# Shaping a minibinder for the copper chaperone PCu(A)C

Target, PCu(A)C from Pseudomonadota: MKSHSMIAMLALAFMATGIRNVPAAAPAQLRIEAPWARETAEGQRDGGGFMTIVNDGKSADQLVAASSPVSAEVQIHTVQLENGMMRMRELPEGIAIPAQGRVELKPRSLHIMFIKLQRPLRAGEKVPVTLKFRAGGEQTVMMEVRAMAASMMSPMPAPPAK

Starting binder, 92 residues: ETIEEALARYFGPKDARSLVRALRKLHREARALRASDEDLREDIDELLRGFGSPDLGIGPNALDDASDEEIAEKLRAADELIDEILRFLGVR

The two are predicted to dock like this:
């Protein structure tokens, strides 16, 4: 029979189609990669947080807010070049995360900022941050605190998985 | 004038003391990573942003109501201070 082989091929095609058609109630499938914060000095009031946000879903989403118990407020910031000068500005509408896309929050670019830290951030500790997405809801990630010079490692690719 | 006195004009004496310690630590780390001078300069700028100084245009909202001329003056002052920090660290 051709029908046994055709049924197997149709089943594989149906399974592949079914896998791509994920009508789940979550319109975006958000993953947070490499969440980290920069170590702060004694007396430093504000700190930086970074990550990559990956949207594997077919619907766009938006990071609209963030919070952490380590600071009074967490703001979403961008850096824009204006008249040859870099200018940091809060993004009150947050960061759009395109469907099937990714957005990188990194030093000197899009990032979150811990405003009025309650305590210093020490290299090696983990800091909880709750991210609020317009469609995807809330996710809490544990940000690794890295040494102050961590942004100077950007020319090297990320190390392979341990 | 010591680097601590220069920092104290913009950040106050307590924060200036903390900044000197942090700058030496940052420089030590940068050397261990063989970071470029430009990378170090950028991290110094980021460290200063964490403390904030209206007179240097550093920190959240530090430039919100400033004219273009005031912004340029503040950013020049910040660049000059970072150059002085680099000299203190022996990079320049």
């Amino acid at each position: 029979m051709k029908s046994h082989s055709m049924i197997a091929m149709l089943a594989l095609a149906f399974m592949a189609t079914g896998i791509r058609n994920v009508p789940a109630a979550a319109p975006a499938q958000l993953r947070i990669e490499a969440p980290w914060a920069r170590e702060t000095a004694e007396g430093q009031r504000d700190g930086g947080g970074f990550m990559t946000i990956v949207n594997d879903g077919k619907s766009a989403d938006q990071l609209v807010a963030a919070s952490s118990p380590v600071s009074a407020e967490v703001q979403i910031h961008t850096v824009q070049l204006e008249n040859g000068m870099m200018r940091m500005r809060e993004l009150p509408e947050g960061i759009a995360i395109p469907a099937q896309g990714r957005v990188e929050l990194k030093p000197r670019s899009l990032h979150i900022m811990f405003i009025k830290l309650q305590r210093p951030l020490r290299a090696g500790e983990k800091v909880p941050v709750t991210l609020k997405f317009r469609a995807g809801g809330e996710q809490t990630v544990m940000m690794e605190v890295r040494a102050m010079a961590a942004s100077m490692m950007s020319p090297m690719p990320a190390p392979p998985a341990k | 004038e010591t680097i601590e006195e220069a920092l104290a004009r913009y950040f106050g004496p307590k924060d200036a003391r903390s900044l000197v310690r942090a700058l030496r630590k940052l420089h030590r780390e940068a050397r261990a990573l063989r970071a470029s001078d430009e990378d170090l300069r950028e991290d110094i700028d980021e460290l200063l942003r964490g403390f904030g100084s209206p007179d240097l245009g550093i920190g959240p909202n530090a430039l919100d109501d400033a004219s273009d001329e005031e912004i340029a003056e503040k950013l020049r002052a910040a660049d000059e201070l970072i150059d002085e920090i680099l000299r203190f660290l022996g990079v320049r």

The target's site includes a charged stretch from R38 to D46, a strand carrying M85, M86, R87 and M88, nearby R108, and a short helix from M148 to M152. All structures and effects on binding here are computed by a model, not measured. Each mutant is built on and compared with the reference, the best design so far. Edits always name binder residues.

## Helix 2 and the ends of helix 3

Binder L33 rests on target A149 and M153, while binder F51 lies against target A41, G43 and Q44, its backbone hydrogen-bonded to R45. If I introduce L33F and F51Y, does predicted binding go down?

No, it holds steady, and the reference stays. Both new rings keep the old contacts, suggesting room for slightly larger side chains.

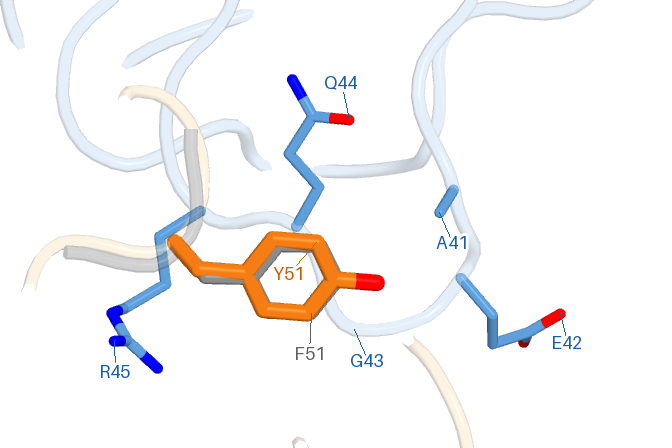
F51Y near target A41 and E42 to R45, with the old side chain gray, the new one orange and target residues blue. Here and below, any dashes link polar atoms that lie close in one sampled model; the text goes by what most predictions agree on, which may be fewer bonds.

Binder K25 forms a salt bridge with target E39. Binder E29 sits near that same acid and hydrogen-bonds to the backbone of target M148 and A149. Is the K25F, E29D mutant a stronger binder in the model?

No, it is predicted to be weaker. F25 finds no steady partner and D29 only grazes target A149. Losing the bridge and shortening the acid's reach may both matter.

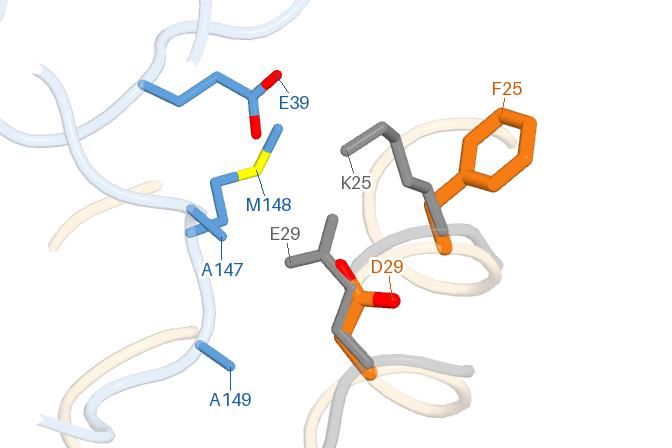
E29D and K25F beside target E39, M148 and A149.

On helix 3, binder D39 leans on target M152, L40 just brushes it, and E42 pairs with target R108. How would you describe the predicted impact of D39S, L40S and E42Q?

Strongly negative, most likely. The model cannot place this mutant with confidence. Two small serines may strip packing from around the methionine, but no edit is tested alone.

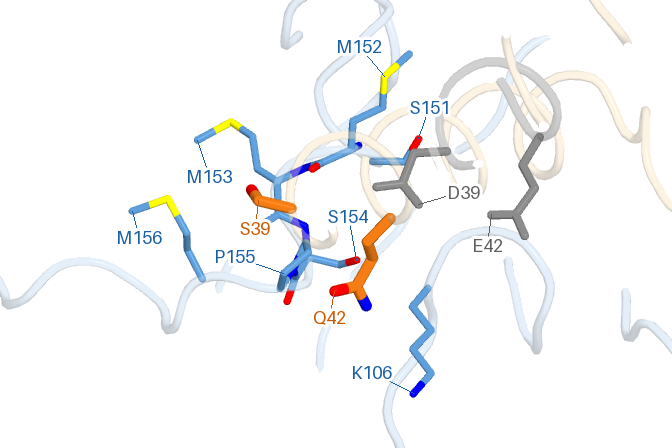
E42Q and D39S overlaid on the reference pose, with target K106 and S151 to M156.

Binder L26 sits against target M148 and A149, whose backbone E29 bonds to. Briefly: L26M plus E29F, and predicted binding?

They impair it badly, leaving no reliable pose. Phenylalanine cannot make the glutamate's hydrogen bonds, which is one plausible cause.

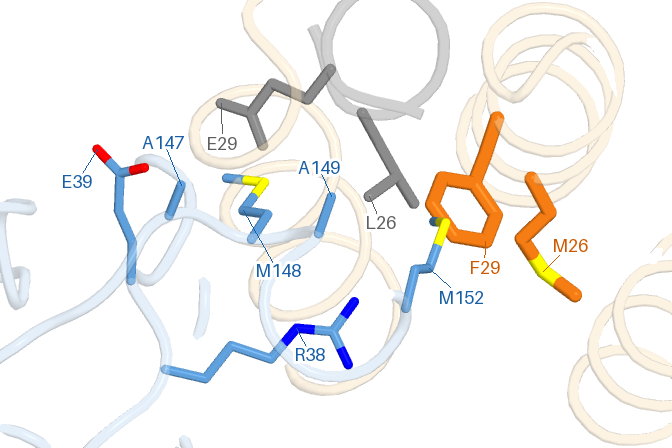
E29F and L26M overlaid on the reference pose, near target E39, M148 and A149.

Binder L47 skims target A41 and Q44, F51 covers that loop, and L63's backbone bonds to target R87. Could L47H, F51V and L63R give a tighter modelled hold?

No, a far looser one, with no dependable placement. Valine may be too small to cover the loop, and the new arginine may repel target R87.

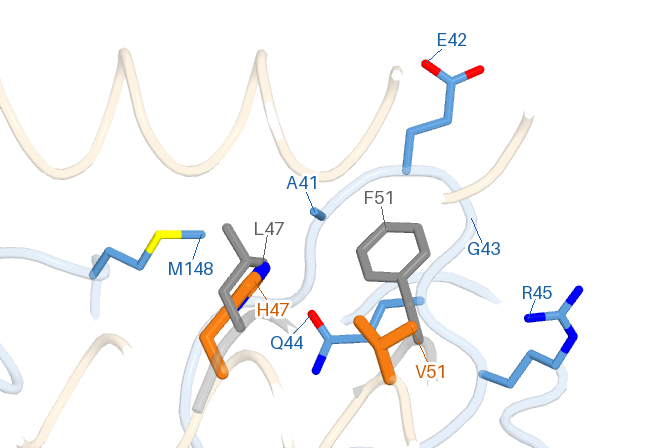
F51V and L47H near target A41 to R45 and M148.

Binder L40 and D64 make only glancing contact with target M152 and R87 respectively, while F51 lies on the target's A41 loop. If I introduce L40K, F51K and D64F, does predicted binding go down?

Yes, it drops sharply, and the pose becomes uncertain. Two greasy side chains become charged, which could disturb the interface or the binder's own fold.

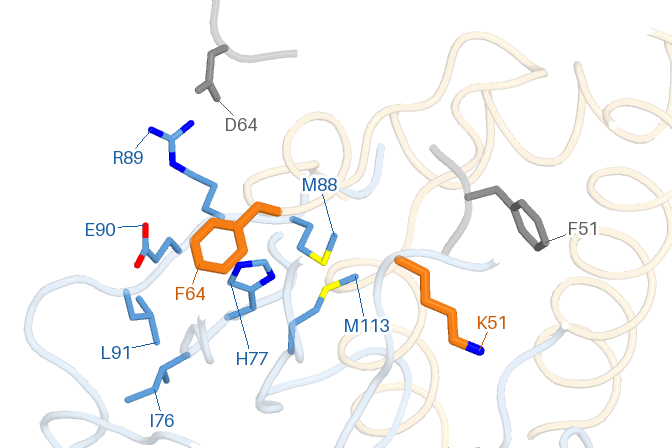
F51K and D64F overlaid on the reference pose, with target H77, M88 to L91 and M113.

## The face of helix 3 and its neighbours

Binder E42 is salt-bridged to target R108, and D45 has no steady partner. Is the E42K, D45E mutant predicted to be a stronger binder?

Yes, stronger, and it becomes the reference. K42 still lies along target R108, without the bridge. The longer E45 reaches target M85 and M86 and bonds to the M86 backbone. That added reach may outweigh the lost charge pair, though the edits are not separated.

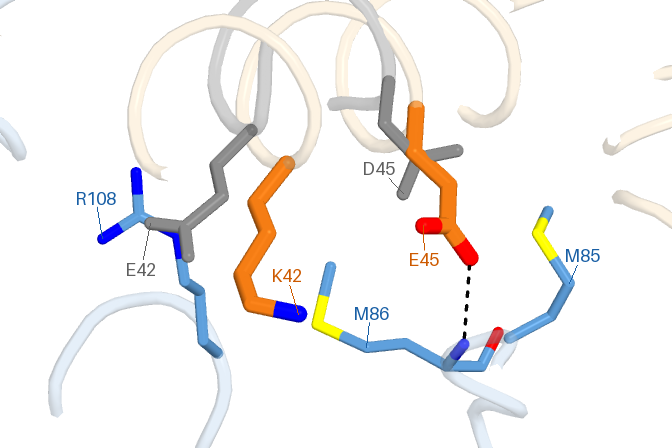
D45E and E42K with target M85, M86 and R108.

Binder E29 bonds to the backbone of the target's short helix, and F51 rests on the target's A41 loop. How would you describe the predicted impact of E29L with F51Y?

Very negative, most likely: no convincing complex emerges. F51Y was tolerated earlier, so suspicion falls on leucine, which cannot supply E29's hydrogen bonds.

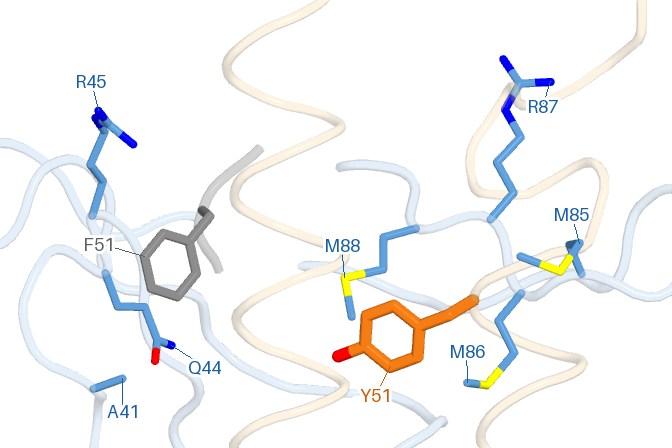
F51Y overlaid on the reference pose, with target A41, Q44, R45 and M85 to M88.

Binder A35 touches target M152, E29 holds the backbone of target M148 and A149, and F51 covers target A41, G43 and Q44. Briefly: E29D, A35L and F51N, and predicted binding?

They impair it severely, and the model settles on no trustworthy pose. A shorter acid, a bulkier residue at 35 and a missing ring could each contribute.

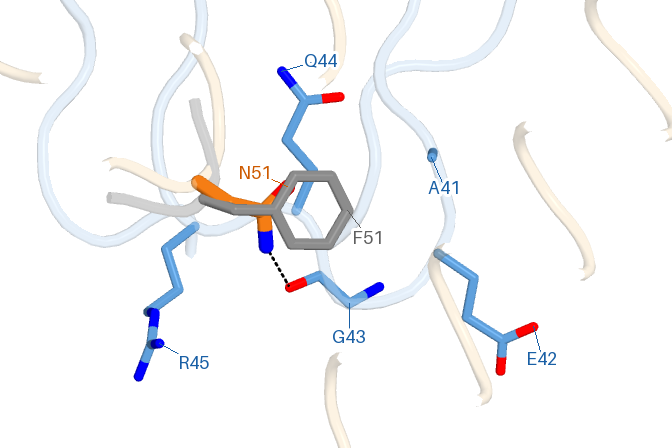
F51N beside target A41 to R45.

Binder G50 makes backbone-to-backbone hydrogen bonds with target R45 and D46, and L75 rests on target E82 and M85. Could G50F and L75E tighten the modelled hold?

No, it loosens. F50 touches target Q44, D46 to G48, M88 and M113, and E75 pairs with target R87. However, the backbone bonds disappear, as does binder D15's bridge to target R45. A side chain at 50 probably prevents the close approach glycine allows.

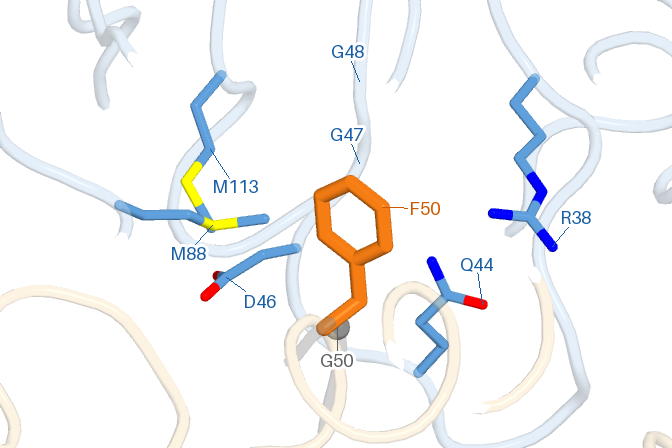
G50F among target R38, Q44, D46, M88 and M113.

Binder A30 touches target M152, while E46 bridges to target R38 and bonds to the R108 backbone. If I introduce A30V and E46D, does predicted binding go down?

Yes, steeply, with no confident placement. Aspartate may fall short of its partners, or branched valine may fit helix 2 poorly.

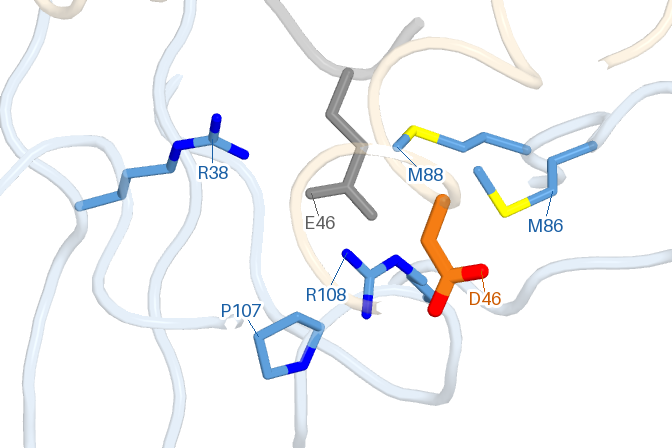
E46D overlaid on the reference pose, near target R38, P107 and R108.

Binder K42 lies along target R108, G50 bonds to the backbone of target R45 and D46, and F51 covers the adjoining loop. Is the K42I, G50N, F51L mutant a stronger binder in the model?

No, it is predicted to be much weaker. I42 keeps target R108, but N50 loses the backbone bonds and L51 scarcely reaches target G43 and Q44. Disruption of this loop contact is the likely cause.

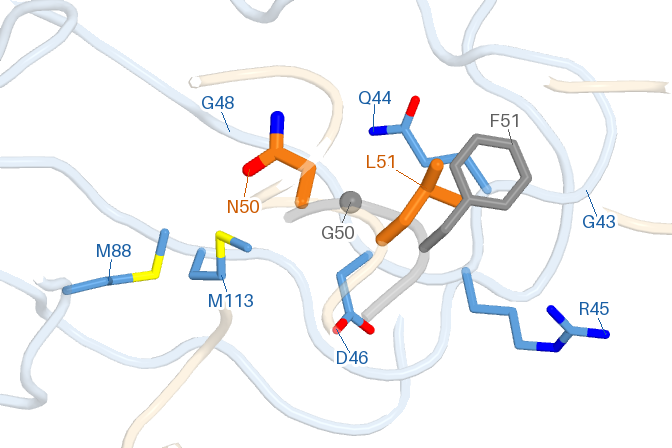
F51L and G50N near target G43 to D46.

## The target's R38 and the methionines on either side

Binder D43 bridges to target R38, bonds to S151 and touches M152, while binder D79 rests on target M85. How would you describe the predicted impact of D43N and D79M?

Heavily negative, most likely. No pose is reliable, so contacts cannot show which edit is responsible.

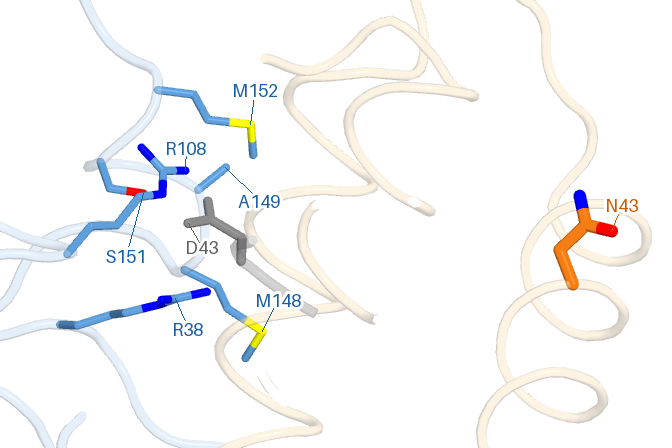
D43N overlaid on the reference pose, with target R38, S151 and M152.

Binder K25 pairs with target E39, and L33 sits on target A149 and M153. Briefly: K25I plus L33A, and predicted binding?

They impair it greatly. I25 touches target M148 but has no charge to offer E39, and A33 hardly reaches M153. Binder E45 also loses its bond to target M86. Helix 2 seems to need the charge, the bulk, or both.

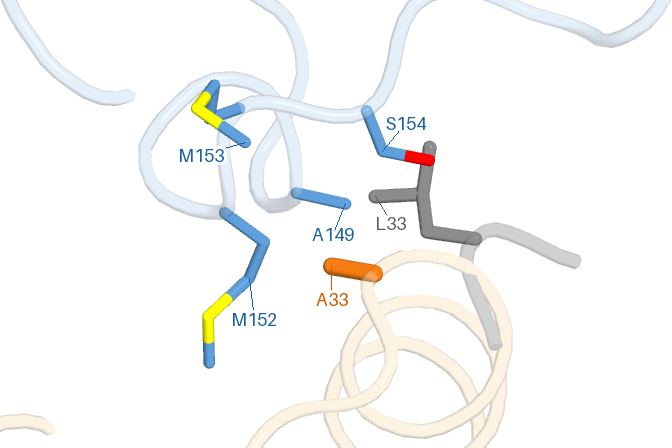
L33A beside target A149, M152 and M153.

Binder D43 is salt-bridged to target R38, and R49 lies across target M86 and M88. Could D43N and R49W give a tighter modelled hold?

Yes, a tighter hold, and this is the new reference. N43 hydrogen-bonds to target R38 and S151, and W49 keeps both methionines. A broad ring plausibly suits those greasy side chains better than arginine does. D43N also appeared in a much weaker mutant, so its partner edit seems to matter.

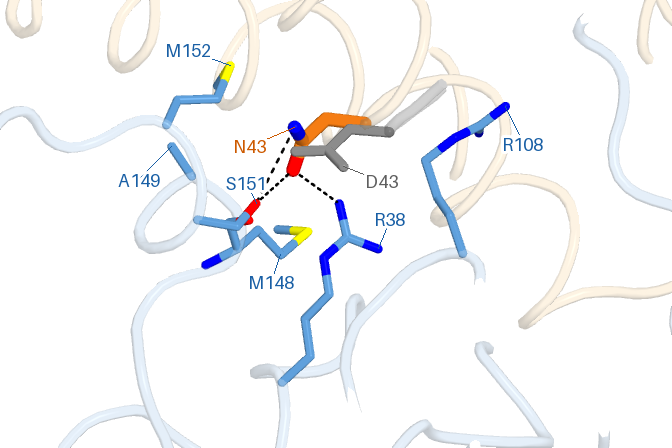
D43N with target R38, S151 and M152.

Binder K42 touches target R108, I58 has no steady contact, and L75 touches target E82. If I introduce K42M, I58F and L75E, does predicted binding go down?

No, it goes up, and all three edits join the reference. M42 spans target M86 and R108, F58 reaches M85, and E75 bridges to R87. Binder W49 adds contacts with target D46 and H77. Fuller coverage of the strand probably helps, and E75's return here suggests that G50F caused the earlier decline.

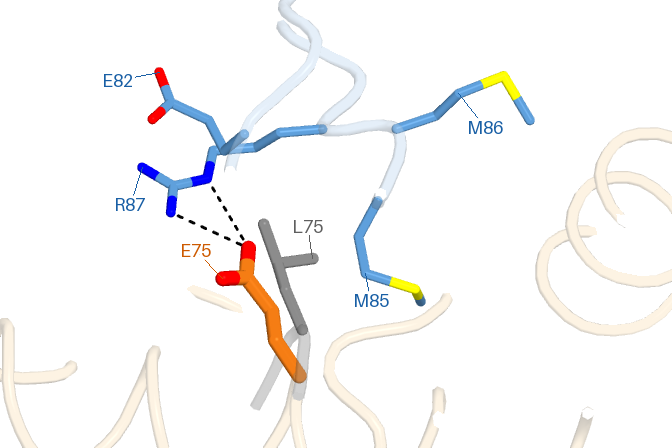
L75E near target E82, M85 and R87.

Binder D15 pairs with target R45, while E45 touches target M85 and M86 and bonds to the M86 backbone. Is the D15G, E45L mutant predicted to be a stronger binder?

No, it binds about as well in the model, so the reference stays. G15 loses its bridge, and L45 keeps the packing without the hydrogen bond. Reaching the methionines may matter more than polarity, although new contacts elsewhere could be compensating.

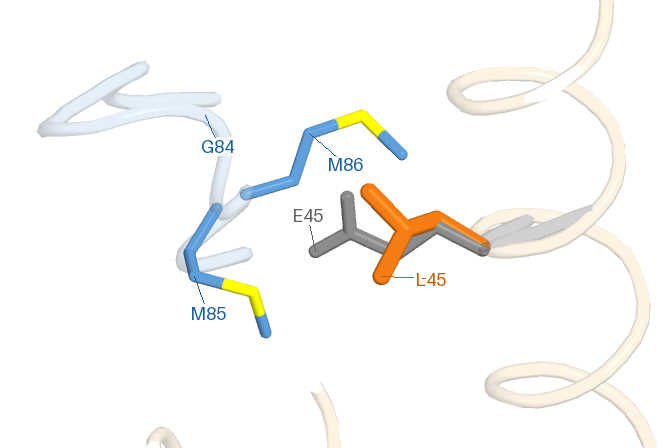
E45L against target G84, M85 and M86.

Binder A30 touches target M152, L33 touches target A149 and M153, and E46 bridges to target R38 and rests on M86. How would you describe the predicted impact of A30D, L33M and E46W?

Negligible, most likely, and the edits are not kept. W46 spreads over target R38, F50, M86, M88, P107, H111, M113 and M152, while M33 preserves the old packing. But the bridge goes, D30 leaves target M152, and binder E29 loses its bond to target A149. Gains and losses may cancel.

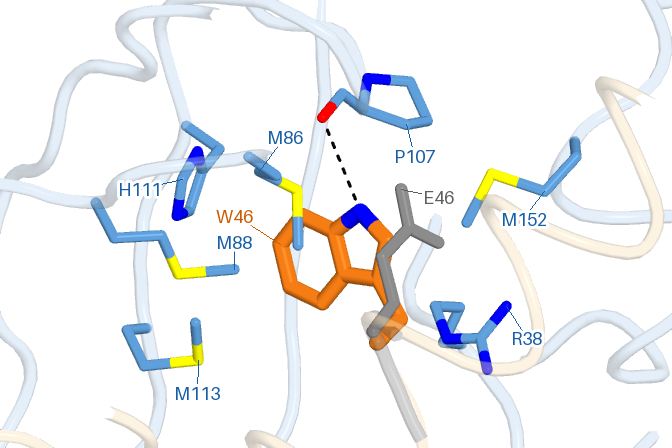
E46W among target R38, M86, M88, P107 and M113.

## The whole interface

The best design carries E42M, D43N, D45E, R49W, I58F and L75E. It has a confidently modelled interface and is predicted to bind far better than the start.

Final binder: ETIEEALARYFGPKDARSLVRALRKLHREARALRASDEDLRMNIEELLWGFGSPDLGFGPNALDDASDEEIAEKERAADELIDEILRFLGVR

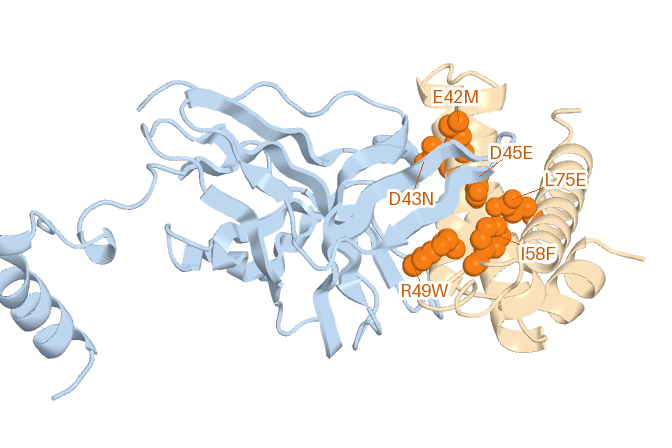
The final complex, with the target pale blue, the binder pale orange and side chains that differ from the start as orange spheres.

What does this target want from a binder? Since edits always come in groups, each preference is an inference. The predictions favor covering the target's M85 to M88 strand with long or aromatic side chains: methionine at binder 42, glutamate or leucine at 45, tryptophan at 49 and phenylalanine at 58, with glutamate at 75 facing target R87.

At the target's A41 to D46 stretch, they favor glycine at binder 50 and an aromatic ring at 51. Target R38 is served by aspartate or asparagine at binder 43 and by glutamate, or alternatively tryptophan, at 46. On helix 2, they favor lysine at 25 for target E39, glutamate at 29 for the backbone around target A149, and a large hydrophobic residue at 33.

The changes to avoid are those recurring in weaker predictions: a side chain at binder 50, a nonaromatic residue at 51, a polar residue at 40, and replacement of K25 or E29. Extra contacts alone do not ensure a better prediction, especially when backbone hydrogen bonds are the price.